# Reading the MobC interface through a minibinder's mutations

Near the C-terminus of our target, a phenylalanine offers its flat, nonpolar ring to a binder. The target is the mobilisation protein MobC from Lachnospiraceae, and the binder is a 78-residue minibinder with two helices. Nothing here is measured in a lab: structures and outcomes alike are computed.

Target sequence: MSNRDKIVLFRMKPEELKLVYDKMEAAGVKNLSAFIRKLVLTGYVIEVDMSDFREIRRLASINSNNLNQYARRANETGSIYKADIENLQKSHQEIIRLLGELLDKFTAMS

Starting binder: NNDVLTYKEMIAILKDQRKANKKVMSYILELIKIDGGELADALQEAYAEGEELADEFTNLIKALEKKLKAAEEAEDNN

The predicted pose of the binder on its target:
């Protein structure tokens, strides 16, 4: 059993550090390094390609906003445009592709 | 780029995106009611794509929930 002889340094914003101490107080823990070590060693994290994830979020948000506008226009004017539906379908296919790639990555990791 | 998320954070984000997809699907249903049939094939295909998206979000969420549950059970056995 080795001694704890490695040092890890990182920076925090003042408001972040306050939240850490608030959580420590709620848990009844006084030792900062023990608290952080417990959470890190028992926590479960995943590495995600954030560019793909951001693109999924971007397309989903655009689709929701656009379809709200299309529905309002259709109710007011009776008009629905084929090009708008085609753009939605292109966005749908890109999101489906990106989600499939993420699922493949997670299942390959097991 | 923040490449590290907890499983719980990833699951929560995906659930939000699935909810946004459900809103899109509900708007497509409104458009189907207004459309006189001219765009019926495109709208129905877009709705079916929405259903496929809902399934893909759910599949990914379930895969992450399974990994989280397995990790939590391994921890509890120590």

Each design mutates the running best, initially the starting binder, and only improvements carry forward. Mutations are always in the binder, and the residues they contact are MobC's.

## L53V

L53, in helix 2, rests against MobC's H92, I95 and I96. Which is predicted to bind more tightly, L53V or the running best?

Prediction: The running best. The variant cannot be placed reliably, but the shorter valine probably reaches these residues less well, and it is also a poorer helix former.

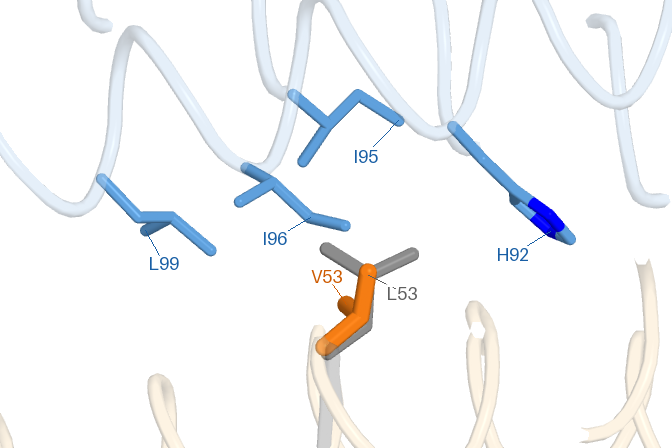
L53V laid onto the earlier pose, with the old side chain gray, the new one orange, and target H92, I95, I96 and L99 blue. In every panel, a dashed line is a polar contact in that particular model; the text follows the consensus of the predictions, so the two can differ.

## L64E

L64, in helix 2, lies against that phenylalanine, MobC's F106. Which way does predicted binding move with glutamate here?

Prediction: Sharply downward. No dependable pose emerges. The likely cost is burying a charge against a nonpolar ring.

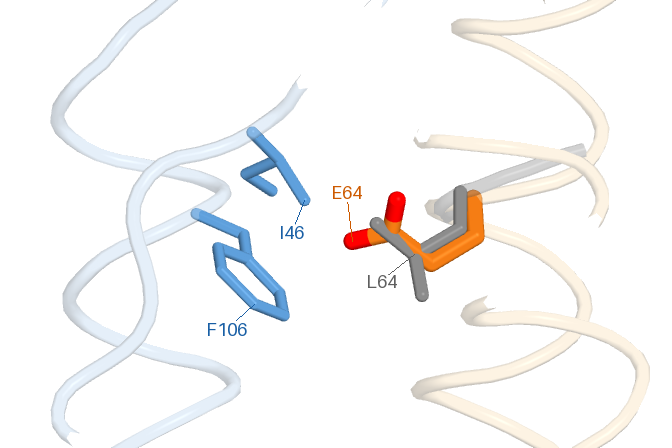
L64E laid onto the earlier pose, with target I46 and F106.

## L14I and A42W

L14, in helix 1, contacts MobC's F53, while A42, in helix 2, grazes I85 and Q89. Is this pair positive, negative or null for predicted affinity?

Prediction: Strongly negative, most likely. The binder's placement becomes uncertain. Isoleucine may fit F53 poorly, or tryptophan may crowd the interface; we cannot separate the two.

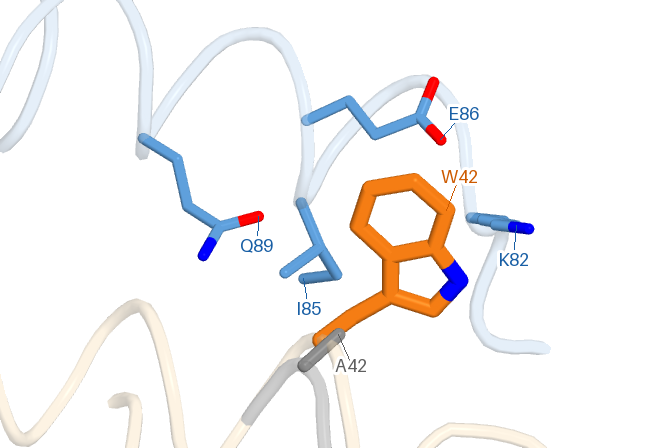
A42W laid onto the earlier pose, with target K82, I85, E86 and Q89.

## F57Y

F57, in helix 2, nestles against MobC's I56 and L99. Would we expect tyrosine to bind less well?

Prediction: Yes, far weaker binding is expected. There is no trustworthy pose, but the added hydroxyl plausibly lands among nonpolar side chains without a hydrogen-bond partner.

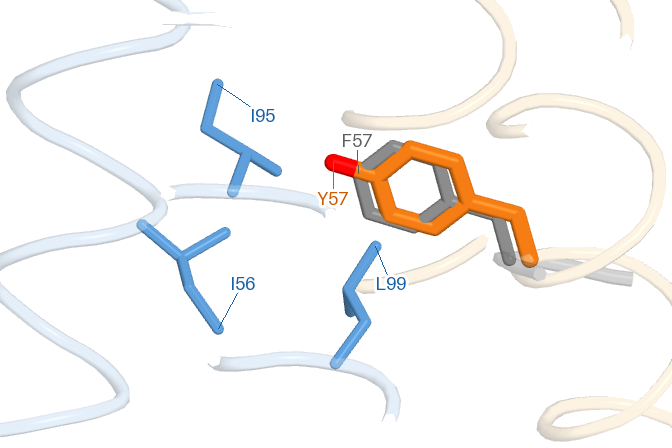
F57Y laid onto the earlier pose, with target I56, I95 and L99.

## A63V

A63, in helix 2, only just reaches MobC's L103. Is predicted binding better with valine, or not?

Prediction: Far better, and A63V joins the running best. V63 presses against both L103 and F106, so its extra methyl groups probably fill space that alanine leaves open on this hydrophobic patch.

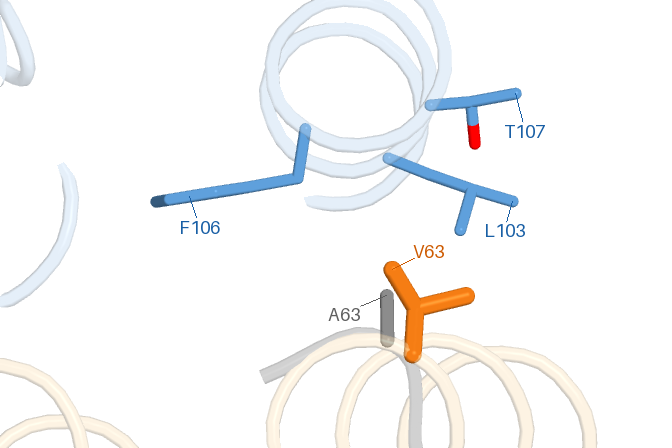
A63V, the old binder laid onto the new pose, with target L103, F106 and T107.

## Y7F and E56W

Y7, in helix 1, contacts MobC's I46 and F106; E56, in helix 2, lies along L99. Which should we expect to bind more tightly, this design or the running best?

Prediction: The running best, by far. F7 meets Y44 and I46, and W56 spreads over I96, L99, G100 and L103. Wider contact is evidently no guarantee: the bulky tryptophan may disturb nearby packing, although neither mutation is tested alone.

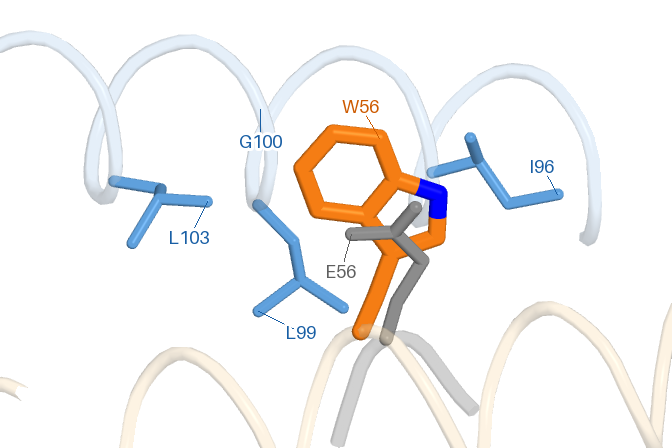
E56W with target I96, L99, G100 and L103.

## D35I

D35, at the end of helix 1, brushes MobC's loop residue I80. In which direction does isoleucine send predicted binding?

Prediction: Steeply downward. Without a reliable pose, contacts cannot explain this. Aspartate may support the turn between the helices in a way that isoleucine cannot.

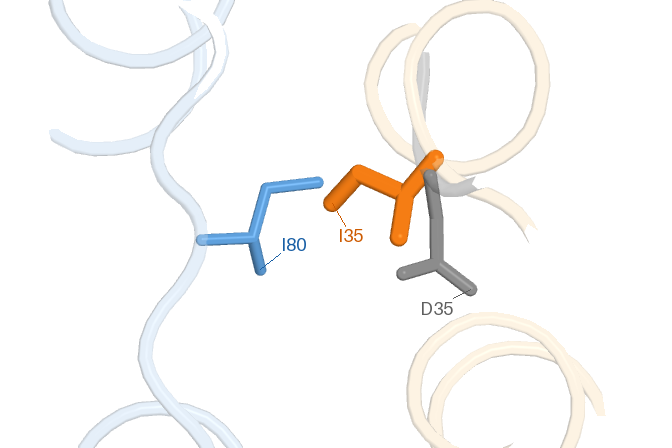
D35I laid onto the earlier pose, with target I80.

## V24G

V24, in helix 1, sits against MobC's N63 and S64. How would you rate glycine for predicted affinity: positive, negative or null?

Prediction: Positive, most likely, and V24G is carried forward. G24 only skims L67, but binder I28 now rests on that residue. Removing valine from a polar patch may let the helix settle more snugly, outweighing glycine's usual cost to a helix.

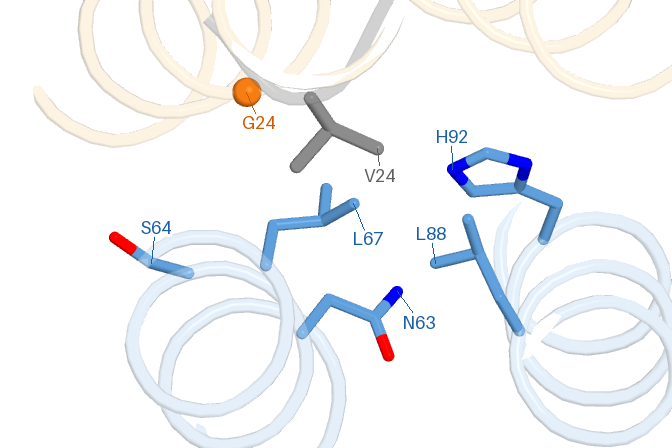
V24G with target N63, S64, L67, L88 and H92.

## E49P

E49, in helix 2, hydrogen-bonds to MobC's Q89, H92 and Q93. Would you expect proline to weaken binding?

Prediction: Yes, a large loss is expected. The complex has no convincing pose. Proline cannot make those bonds and, probably more seriously, lacks the backbone NH that a continuous helix needs.

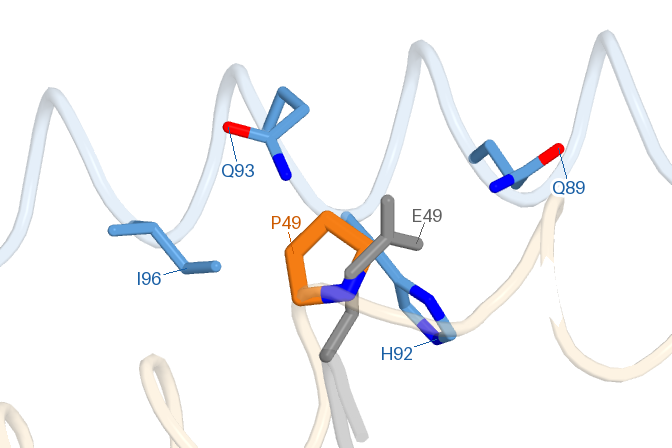
E49P laid onto the earlier pose, with target Q89, H92, Q93 and I96.

## D3E

D3, at the start of helix 1, touches MobC's M50. Does glutamate improve predicted binding, or not?

Prediction: No, it is about the same. E3 keeps M50 and makes a backbone hydrogen bond with V48, while binder N2 gains contact with V48 and binder L60 with F106. These additions do not explain the flat result.

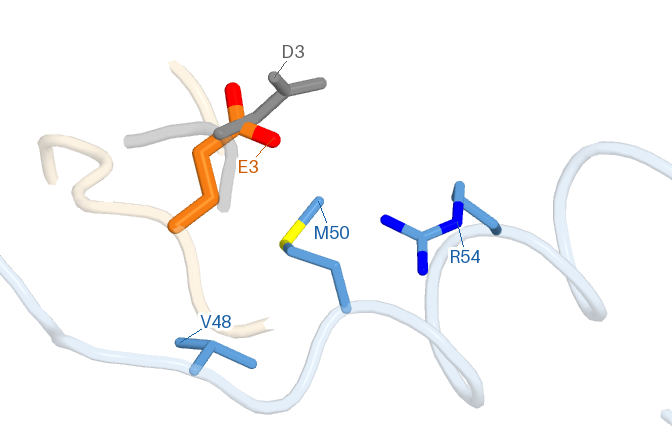
D3E with target V48, M50 and R54.

## E30D

E30, in helix 1, makes glancing contact with MobC's A71 and N75. Which has the tighter predicted binding, E30D or the running best?

Prediction: Neither; they look equivalent. D30 has no lasting contact, suggesting a peripheral position. Elsewhere, binder D3 gains a salt bridge to R54 and binder E75 leaves T42.

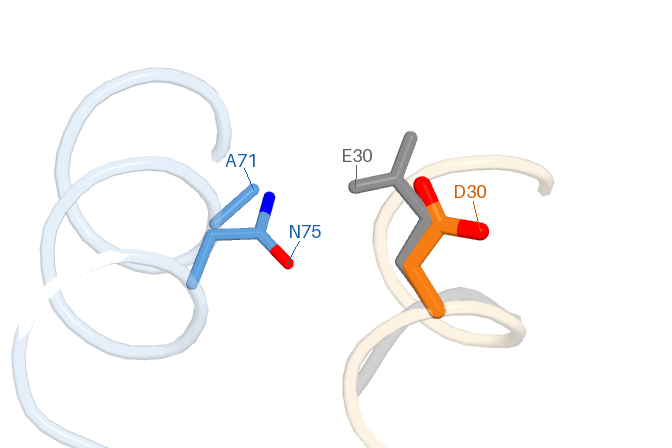
E30D with target A71 and N75.

## N1E

N1, at the binder's tip, lightly touches MobC's D49, M50, S51 and R54. Which way does glutamate shift predicted binding?

Prediction: Neither way appreciably. E1 merely grazes R54, perhaps because a chain end is too mobile to hold a salt bridge.

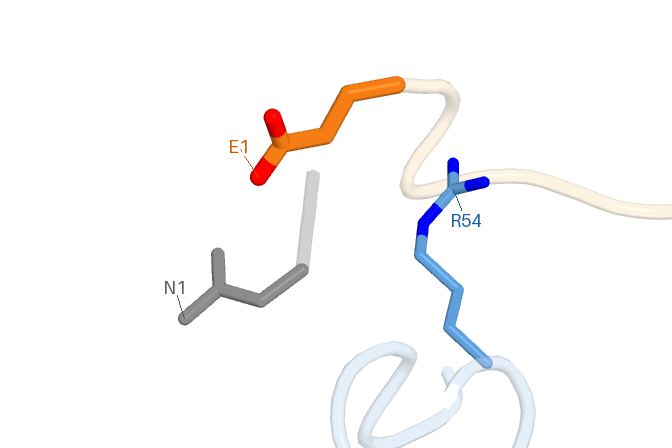
N1E, the old binder laid onto the new pose, with target R54.

## Y7F and E45Q

Y7 now leans on MobC's F106, and E45, in helix 2, hydrogen-bonds to Q89. Is the predicted effect on affinity positive, negative or null?

Prediction: Null, most likely. F7 contacts Y44, I46 and F106, and Q45 keeps the bond to Q89, although binder E49 loses its own. Tolerance of Y7F here points toward E56W as the earlier problem, without proving it.

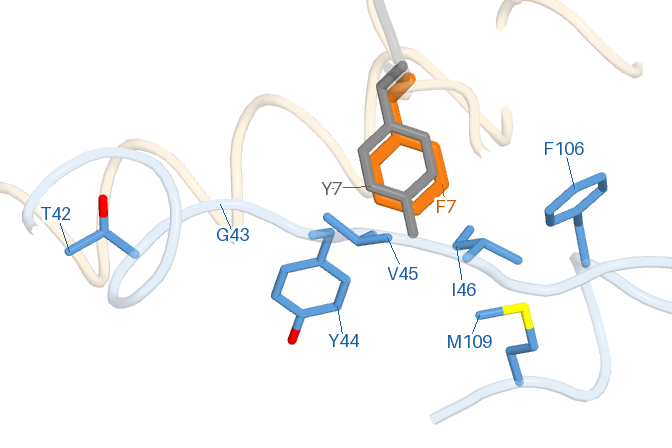
Y7F with target residues including Y44, I46, F106 and M109.

## T6S

T6, in helix 1, scarcely reaches MobC's V45. Should we expect weaker binding with serine?

Prediction: No, comparable binding is expected. S6 holds no steady contact, and binder D3 gains a salt bridge to R54. Threonine's methyl group apparently contributes little.

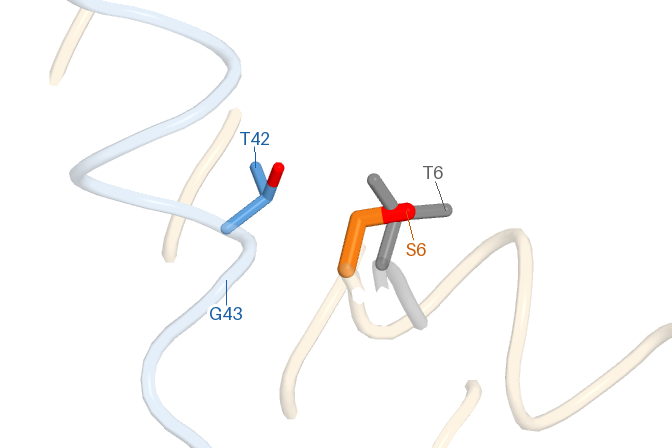
T6S with target T42 and G43.

## T6Y and E49N

T6 skims MobC's V45, while E49 bonds to Q89, H92 and Q93. Is predicted binding better after both mutations, or not?

Prediction: Not better; essentially unchanged. Y6 reaches I46, and N49 touches H92 and bonds to Q93. Other contacts come and go, with Q89 bonding to binder A42's backbone instead of E45. The full E49 network thus seems dispensable, which fits the idea that proline mainly harms the helix.

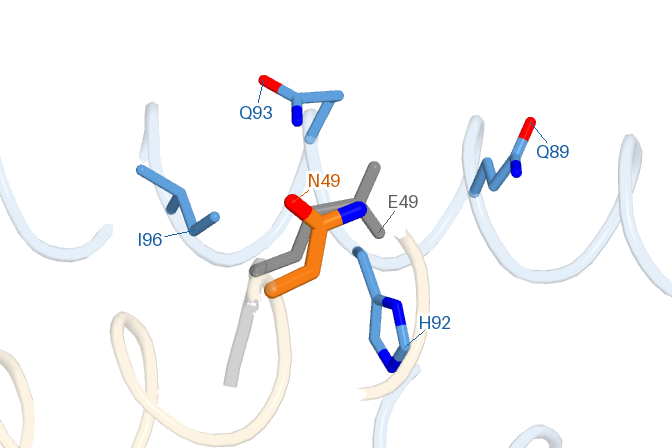
E49N with target Q89, H92, Q93 and I96.

## I13E

I13, in helix 1, lies against MobC's F53 and R57. Compare I13E with the running best: which is predicted to hold more tightly?

Prediction: Neither has a clear edge. E13 still touches F53 and forms a salt bridge with R57, which may offset the loss of hydrophobic surface.

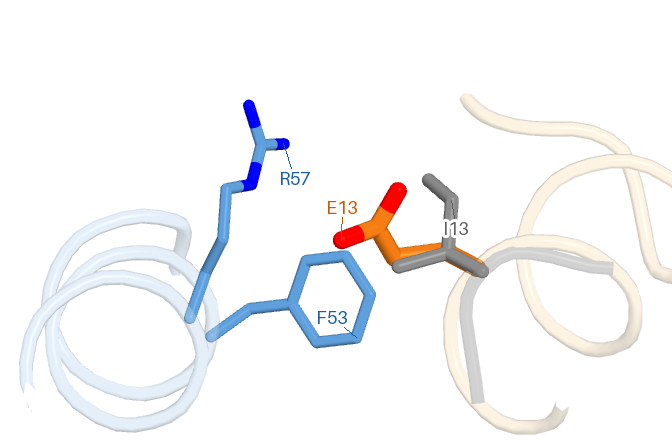
I13E with target F53 and R57.

## Q17A and K67L

Q17, in helix 1, contacts MobC's R57. K67, in helix 2, rests on F106 and hydrogen-bonds to the backbone of F106 and M109. Where does predicted binding go with this pair?

Prediction: Upward, and both mutations enter the running best. A17 lightly touches I56, R57 and A60, while L67 covers F106, M109 and S110. Binder E9 and M10 gain contact with M50, and M10 also with V48; binder L5, V63 and E75 lose M50, L103 and T42, respectively. Leucine may extend the hydrophobic cluster and alanine may ease the fit, but neither can be credited alone.

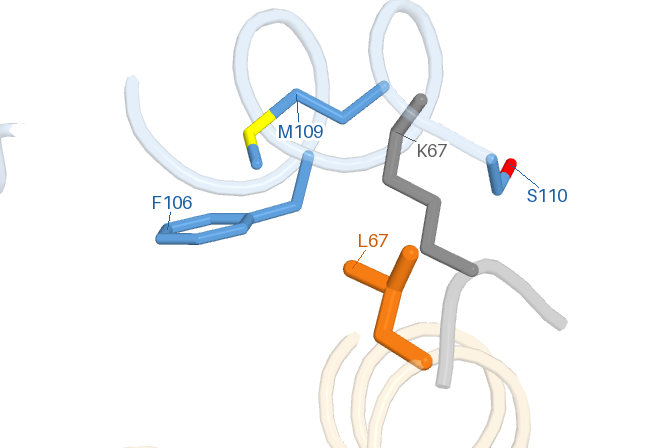
K67L with target F106, M109 and S110.

## Y27L

Y27, in helix 1, spans MobC's L67, N68 and A71. Do you rate leucine positive, negative or null for predicted affinity?

Prediction: Most likely null. L27 retains MobC's L67 and N68, while binder Y7 loses I46. A medium-sized hydrophobic side chain seems sufficient here.

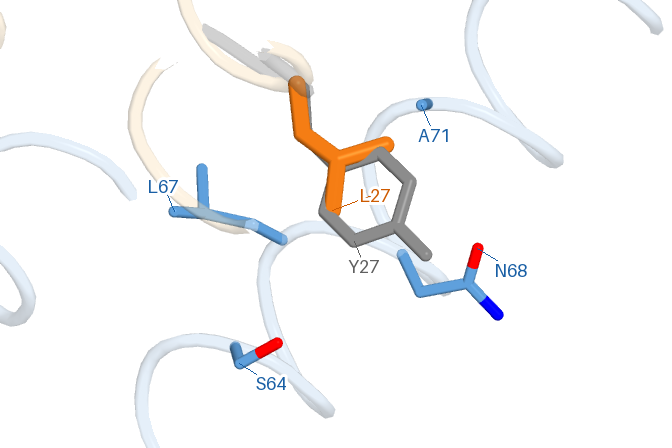
Y27L with target S64, L67, N68 and A71.

## E52I

E52, in helix 2, lies beside MobC's I96. Would we expect the isoleucine design to bind less well?

Prediction: No, similar binding is expected. I52 keeps the I96 contact, binder A17 settles against R57, and binder Y7 loses I46. The position is probably exposed enough to accept either chemistry.

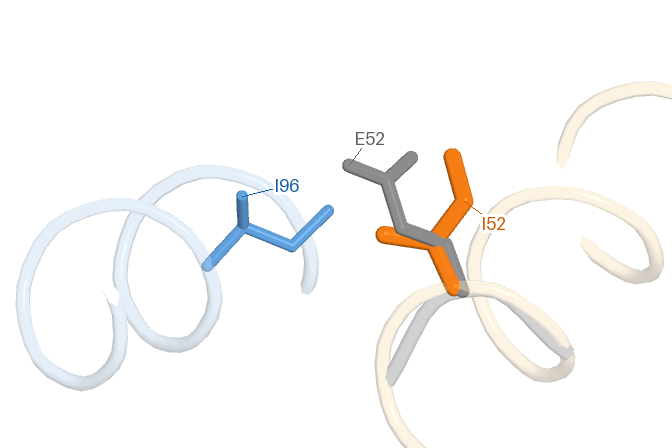
E52I with target I96.

## What MobC wants from a binder

The best design overall carries Q17A, V24G, A63V and K67L. It is predicted to bind far better than the start, and its interface is modelled with confidence.

Final binder: NNDVLTYKEMIAILKDARKANKKGMSYILELIKIDGGELADALQEAYAEGEELADEFTNLIKVLEKLLKAAEEAEDNN

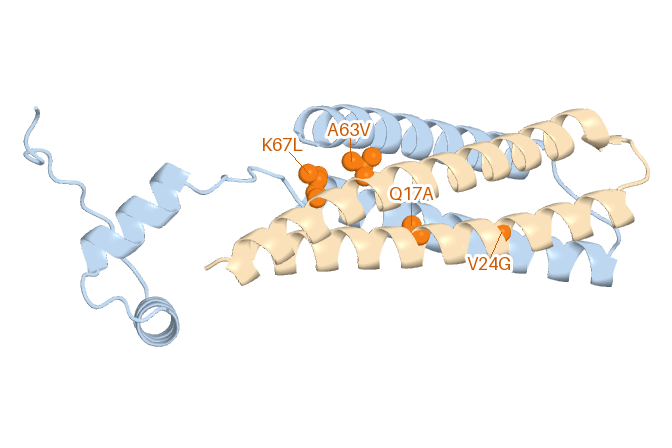
The final complex, with the target pale blue, the binder pale orange, and side chains that differ from the start as orange spheres.

The predictions favor a nonpolar cluster around MobC's F106, supplied by binder M10, L60, V63, L64 and L67. Along the same target helix, they prefer leucine to valine at binder position 53 and phenylalanine to tyrosine at 57. Binder L14 covers MobC's F53, and L31, I34 and L39 surround its I80, although none of these is tested alone.

In helix 1, the predictions favor glycine over valine at 24, and alanine at 17 when paired with leucine at 67. Polar side chains at 45 and 49 suit MobC's Q89, H92 and Q93, with some latitude, and binder positions 1, 3, 6, 13, 27, 30 and 52 tolerate the substitutions tried.

They disfavor a negative charge at 64, a hydroxyl on the ring at 57, proline at 49 and isoleucine at 35. Tryptophan at 42 or 56 is also suspect, though each appears only alongside another mutation.